Side-chain swaps in a nanobody against a bacterial dinitrogenase iron-molybdenum cofactor biosynthesis protein

Target sequence: MKVIVTSEGKNLDSKVDQRFGRAKYFMLVDTDTMEYQVIDNEAVSQGGGAGVKAAQITIDSGAKVLLTGNVGPNAYEVLKSGGMDIIVGVNGTIREAIQKFKSGELKSEGGPNVASHHGLQ

Starting nanobody, numbered sequentially like the target: QVQLVESGGGLVRTGGSLRLSCAASGSTEGIIFMKWYRQAPGLQREWIATIYRRRGPEYASSVEGRFTGSRENEETVYLYLNNLEPEDTAVYYCEVFNVFELKYYWGQGTQVTVSS

The two are predicted to dock like this:
């Protein structure tokens, strides 16, 4: 299964990036092989709409599941519409996050975990 | 505003084939995938396919192997219906989500009828 994780760095020992729209990288990981691909987040430099653009990148990657820290309500709607399963509140390293996902320890949230009315869209 | 027009439906015998099309017009820049649904009489709409712009289509298990989606361009997608069965009789709808407007759009649907 392909999973995408927001990451502060370019390897599996990097920390999960807590901001979805402004994450430094997306790590596209095959959970069966642990092979991965690093995708630069071109949305990181955008003013408004970074979350929406990051969601476009995520959907276009082919991943089925997103692991991340926080997602604003606009980005969440785009991801959901694109058929993504969204798991928020994920921390630790990419490797630890993937392991928790594979074990069934992580569960999808019912909605966004960052209040959009505080400036993230 | 996005307008969607489905076409290509019709009456076909069991085992036959049809090509459906969905054409979007208007403010289409926010469309990054297009979905096909169907609704048989008395049933809920059923998702059947998603056509992405940068990866291969996804299909519901009920149609995988018989239906093939493709993209002609950013605004137009096709759904090829092969080996049709009476259970495939439904109105087929195209749906888009415009990511900049955060709004769903549906077409009017195109009827597919599969006779014995």
């Amino acid at each position: 299964m392909k999973v995408i994780v927001t990451s502060e760095g370019k390897n599996l020992d990097s920390k999960v990036d807590q901001r979805f729209g402004r994450a430094k990288y997306f790590m596209l990981v095959d959970t069966d092989t642990m092979e991965y691909q690093v995708i630069d987040n071109e949305a990181v430099s955008q003013g408004g709409g970074a979350g929406v653009k990051a969601a476009q990148i995520t959907i276009d990657s082919g991943a089925k599941v997103l692991l991340t820290g926080n997602v604003g309500p606009n980005a969440y709607e785009v991801l959901k519409s694109g058929g993504m399963d969204i798991i928020v509140g994920v921390n630790g390293t990419i490797r630890e996050a993937i392991q928790k996902f594979k074990s069934g320890e992580l569960k999808s949230e019912g909605g966004p975990n960052v209040a959009s009315h505080h400036g993230l869209q | 505003q996005v307008q969607l027009v489905e076409s290509g439906g019709g009456l076909v015998r069991t085992g036959g084939s049809l090509r459906l099309s969905c054409a979007a017009s208007g403010s289409t820049e926010g469309i990054i995938f297009m979905k096909w649904y169907r609704q048989a009489p008395g049933l809920q709409r059923e998702w059947i396919a998603t056509i992405y712009r940068r990866r291969g289509p996804e299909y519901a298990s009920s149609v995988e192997g018989r239906f093939t989606g493709s993209r002609e361009n950013e605004e137009t997608v096709y759904l090829y219906l092969n080996n049709l069965e009476p259970e495939d009789t439904a109105v087929y709808y195209c749906e888009v989500f415009n990511v900049f407007e955060l709004k769903y759009y549906w077409g009017q649907g195109t009827q597919v009828t599969v006779s014995s």

All structures and outcomes described here are computed predictions, and none has been measured.

1. The swap Y104F in CDR3 is predicted to weaken binding. Y104 hydrogen-bonds to target E77, whereas the variant cannot be placed reliably on the target. Phenylalanine lacks the hydroxyl, which suggests that this polar link helps anchor the loop. The starting design remains the parent.

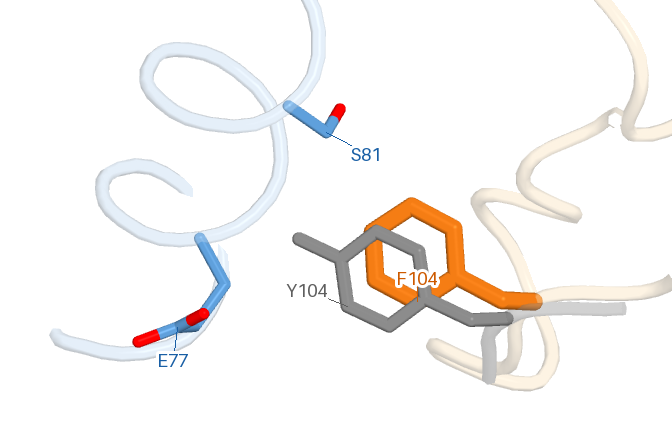
Y104F beside target E77 and S81, with the old side chain gray, the new one orange and target residues blue. Here and below, any dashes link polar atoms that lie close in one sampled model; a bond that most other predictions lack is treated as absent in the text.

2. With F97Y in CDR3, the modelled interaction gets weaker. F97 rests against the target's helical residues E77, V78 and S81, and the tyrosine variant has no dependable binding geometry. The added hydroxyl may be hard to accommodate there, and the parent keeps F97.

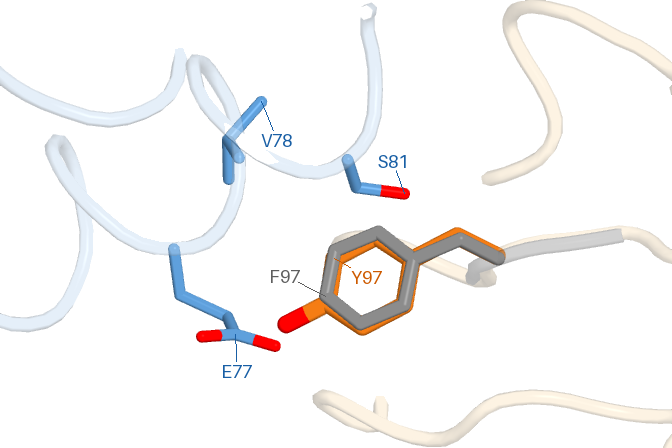
F97Y, overlaid on the parent's pose, with target E77, V78 and S81.

3. The CDR2 variant R55Y scores below the parent and is dropped. R55 lies against G62 in a target loop, while the placement with tyrosine is uncertain. A rigid ring may follow exposed backbone less well than a flexible arginine.

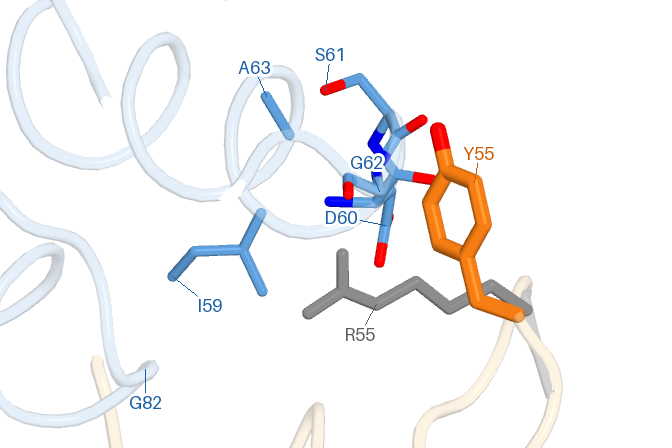
R55Y, overlaid on the parent's pose, near target I59, D60, G62 and A63.

4. Y52F, also in CDR2, is predicted to strengthen binding. Both rings touch target I59, so the gain comes without a new contact. Removing the hydroxyl plausibly suits this nonpolar neighbor. The variant becomes the parent.

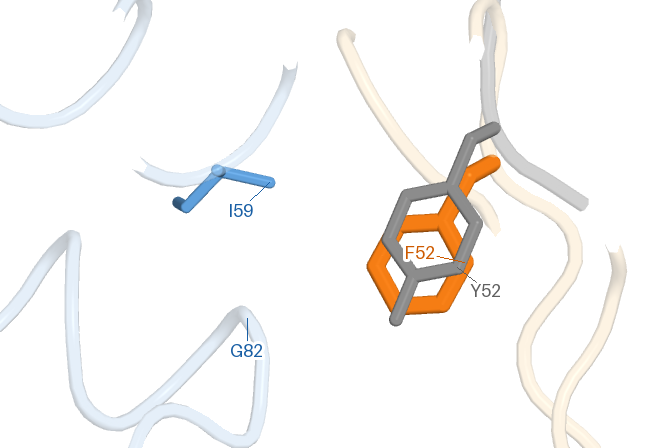
Y52F with target I59 and G82.

5. F33E in CDR1 scores far below the parent. F33 covers target S81 and G82, and with glutamate the model finds no convincing arrangement. The likely cost is replacing a broad nonpolar surface with a charge that has no evident partner. F33 stays.

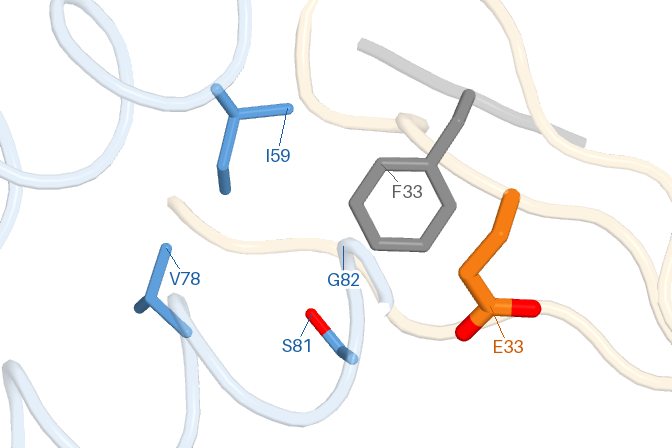
F33E with target I59, V78, S81 and G82.

6. The modelled interaction gets stronger with V99T in CDR3. V99 makes nonpolar contacts with target V52, Q56 and V78. T99 gives up V52, keeps V78 and hydrogen-bonds to Q56. Threonine has nearly the shape of valine, and its hydroxyl probably suits this boundary between polar and nonpolar surface. The swap is carried forward, joining F52.

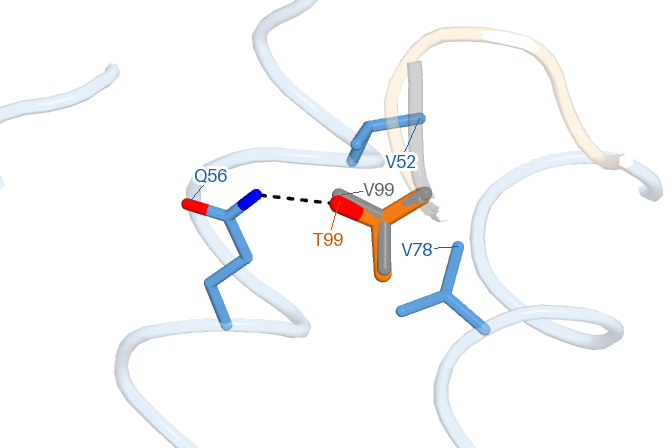
V99T with target V52, Q56 and V78.

7. R54Y in CDR2 is predicted to weaken binding and is not kept. Tyrosine touches target D60 as arginine does, but removes a positive charge beside that acid. The neighboring binder residue R55 also loses the hydrogen bond it makes in this parent to the backbone of target A63.

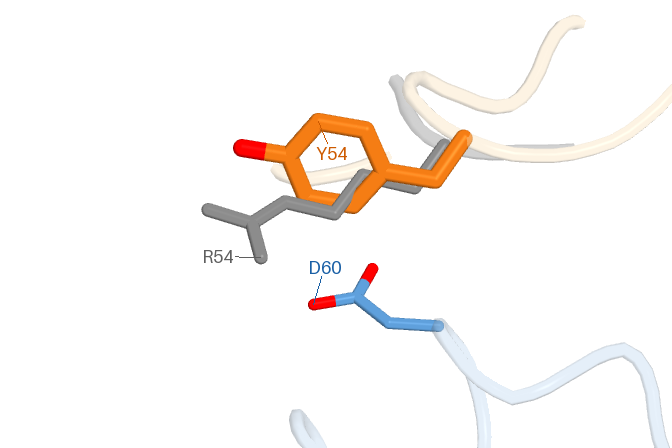
R54Y beside target D60.

8. The CDR1 variant I32L scores below the parent. Both isomers contact target Q56 and I59, and binder F100 even gains a contact with Q56. The contacts do not explain the decline, although isoleucine's branching near the backbone may matter. I32 is retained.

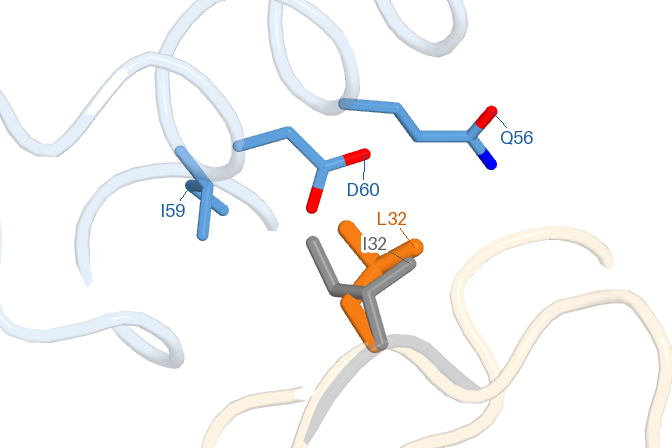
I32L with target Q56, I59 and D60, the parent being overlaid on the variant's pose.

9. Together, I32T in CDR1 and L102Y in CDR3 are predicted to weaken binding greatly. T32 keeps target Q56 but loses I59. Where L102 touches only target N74, Y102 also reaches V52 and hydrogen-bonds to N74 and E77. Elsewhere, binder T99 gains target V52, but binder F97 loses target E77 and S81, and binder R55 loses its bond to target A63. The new hydrogen bonds apparently fail to offset these losses. Neither swap can be blamed alone, and both are dropped.

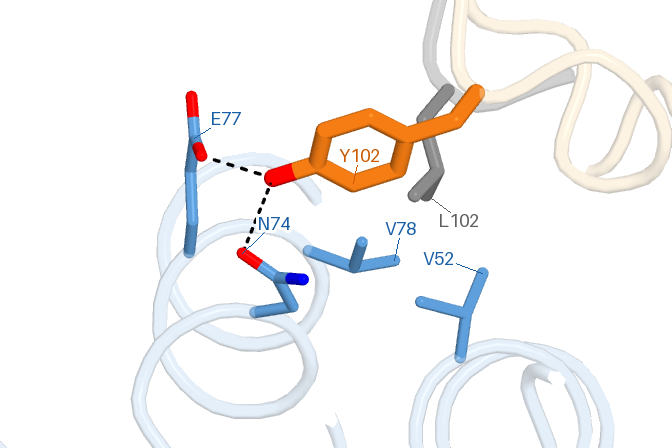
L102Y with target V52, N74, E77 and V78, the parent being overlaid on the variant's pose.

10. With K35Q in CDR1 and L102F in CDR3, the modelled interaction gets much weaker. In the parent, K35 hydrogen-bonds to the backbone of target S81 and L102 touches target N74. The variant's position is unresolved, and either the shorter, neutral glutamine or the bulkier ring could be responsible. The parent is unchanged.

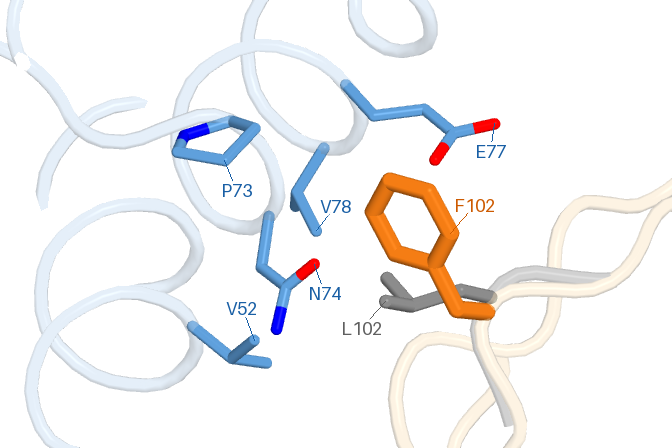
L102F, overlaid on the parent's pose, with target V52, P73, N74, E77 and V78.

11. A variant combining K35H with the CDR2 reversion F52Y scores far below the parent and has no trustworthy placement. Histidine may not reach the target S81 backbone as lysine does, while tyrosine restores the less favored hydroxyl near target I59. Their shares of the loss cannot be separated, and neither is kept.

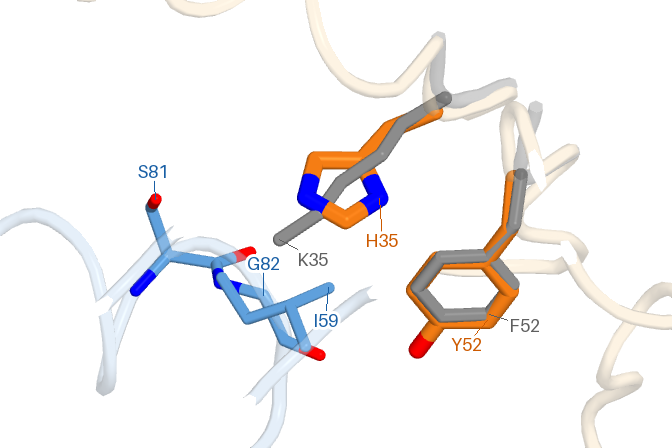
F52Y and K35H, overlaid on the parent's pose, with target I59, S81 and G82.

12. Pairing K35T with F100N in CDR3 is predicted to weaken binding sharply, and the pair is discarded. No reliable complex emerges. F100 only grazes target V52 and Q56 in the parent, so suspicion falls on the short threonine, which probably cannot preserve the bond to target S81. The swap is not isolated, however.

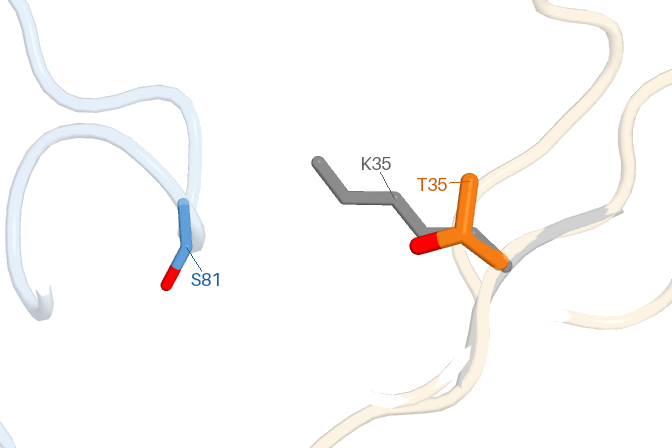
K35T, overlaid on the parent's pose, with target S81.

13. The modelled interaction gets far weaker with F52L and R55K, both in CDR2, and the docking becomes uncertain. F52 contacts target I59, while R55 touches target G62 and bonds to the A63 backbone despite the nearby positive charge of target K64. Leucine offers less surface and lysine fewer hydrogen-bonding options, so either could contribute. The parent stands.

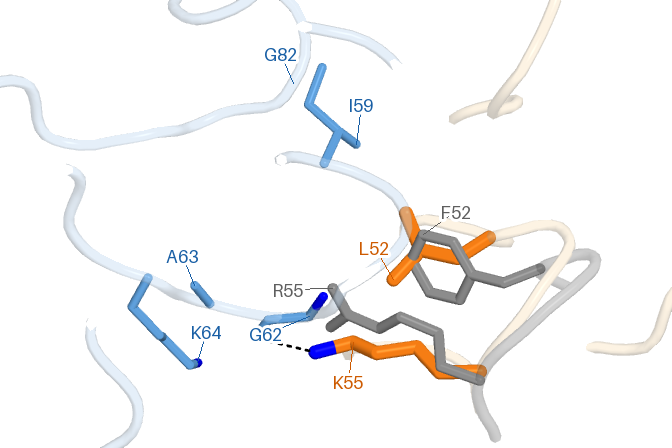
R55K and F52L with target I59, G62, A63, K64 and G82.

14. F33E, now in the parent carrying T99, is predicted to weaken binding severely. Here F33 spans target I59, S81 and G82, and the glutamate variant again lacks a well-defined position. The repeat supports the inference that this patch disfavors charge, and F33 stays.

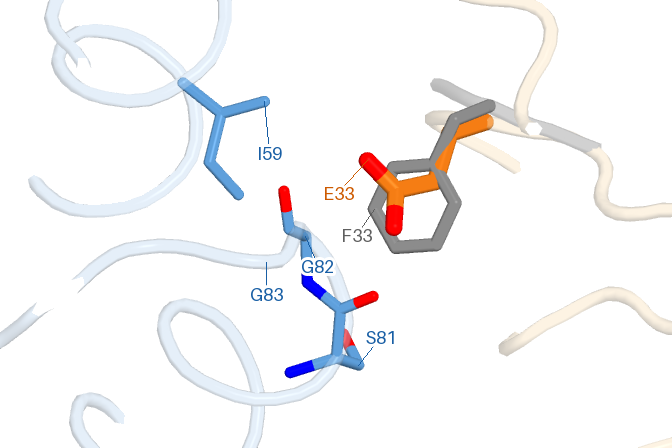
F33E, overlaid on the parent's pose, with target I59, S81, G82 and G83.

15. I32M scores below the parent and is set aside. Methionine preserves the contacts with target Q56 and I59, so these offer no explanation. As with leucine, the loss may reflect a preference for isoleucine's compact, constrained shape.

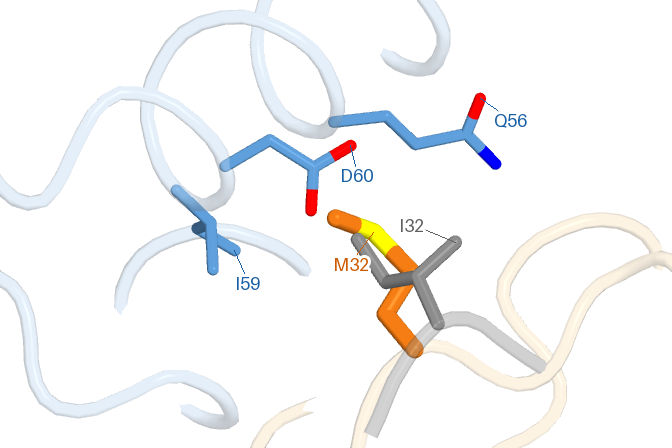
I32M with target Q56, I59 and D60.

16. With F97W, the modelled interaction gets much weaker. Tryptophan keeps target E77 and V78 but loses S81, which instead forms a hydrogen bond with binder Y104. Taken with the tyrosine variant, this suggests little room for anything larger than phenylalanine. The swap is rejected.

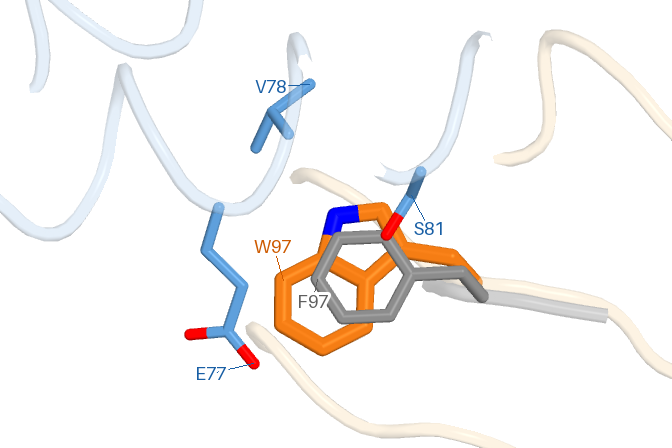
F97W with target E77, V78 and S81.

17. R53N in CDR2 is predicted to weaken binding. R53 forms a salt bridge with target D60, whereas the shorter, neutral asparagine holds no consistent contact. Binder I32 also loses target I59, and binder R55 its bond to target A63, so the bridge may steady the surrounding interface. R53 remains.

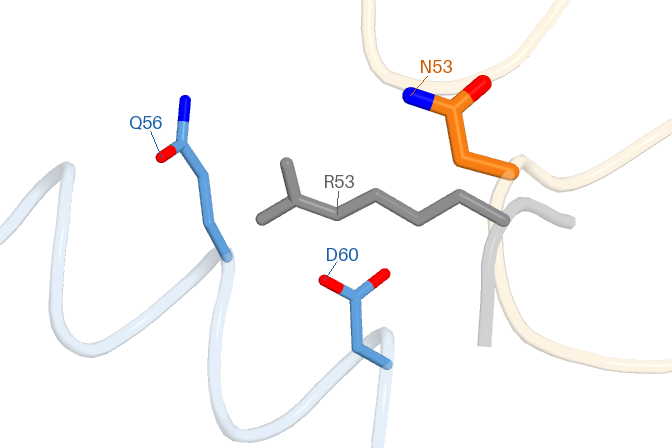
R53N with target Q56 and D60.

18. The CDR3 variant carrying F97L and F100N scores above the parent. L97 touches only target V78, where F97 also meets E77 and S81. N100 skims target Q56, where F100 skims both V52 and Q56. Meanwhile, binder Y104 gains a hydrogen bond and close contact with target E77, both absent in the parent. A smaller residue at 97 may let Y104 settle, although neither swap can be credited alone. Both are carried forward.

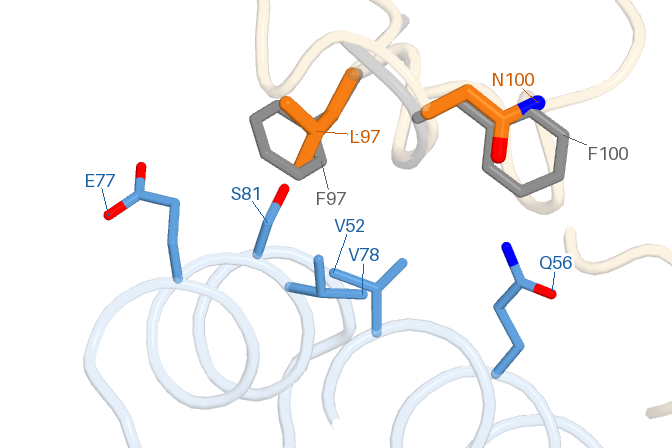
F97L and F100N with target V52, Q56, E77, V78 and S81.

19. F33R is predicted to weaken binding greatly and is not adopted. Arginine hydrogen-bonds to target S81, including its backbone, but loses the ring's contacts with target I59 and G82. Binder T99 gains contact with target Q56, while binder Y104 loses S81. As with glutamate, a charged side chain seems a poor replacement for nonpolar cover.

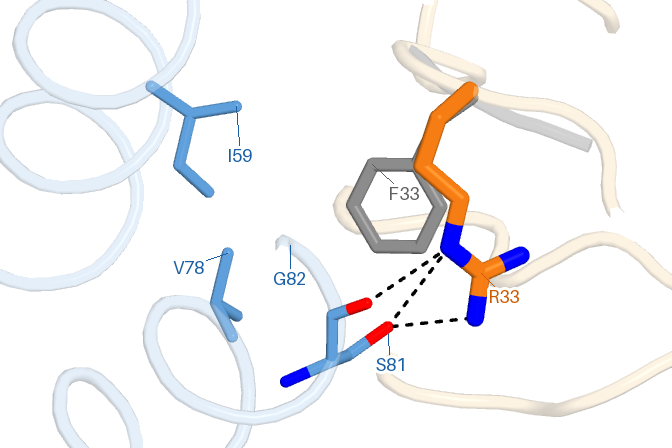
F33R with target I59, V78, S81 and G82.

The best design is variant 18, which carries Y52F, F97L, V99T and F100N. It scores far above the starting nanobody, and its interface is predicted with confidence.

Final sequence: QVQLVESGGGLVRTGGSLRLSCAASGSTEGIIFMKWYRQAPGLQREWIATIFRRRGPEYASSVEGRFTGSRENEETVYLYLNNLEPEDTAVYYCEVLNTNELKYYWGQGTQVTVSS

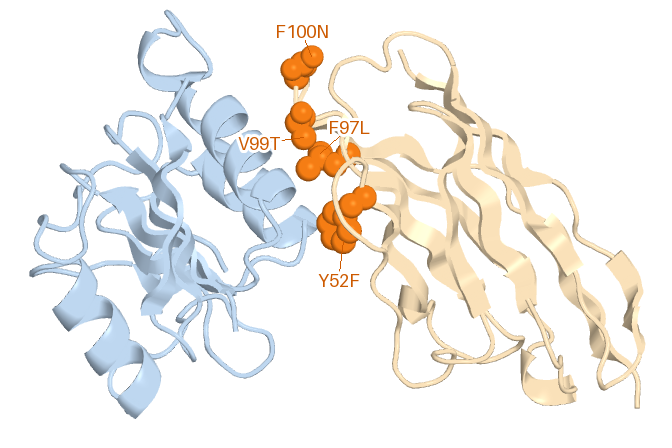
The final complex, with the target pale blue, the binder pale orange and side chains that differ from the start as orange spheres.

The predictions favor nonpolar cover over target I59 and G82, with binder I32, F33 and F52 all meeting I59 and F33 extending across S81 and G82. Target V78 is served by a modest aliphatic residue, binder L97, and by binder T99, whose hydroxyl also engages target Q56. Binder L102 rests against target N74, while position 100 makes little contact and can hold asparagine.

Around this core, the favored design supplies specific polar partners. Binder R53 and R54 form salt bridges with target D60, and binder E58 pairs with target K64. Binder R55 bonds to the target backbone at G62 and A63, K35 to the backbone at S81, and the Y104 hydroxyl to target E77.

The predictions argue against either charge at binder position 33, larger rings at 97, leucine or methionine at 32, adding the hydroxyl at 52 or removing it at 104, and neutral replacements for the CDR2 arginines. Replacing K35 or L102 also looks unfavorable, although each was changed only alongside another swap. Extra hydrogen bonds appear to offer little when they come at the expense of nonpolar contact with I59.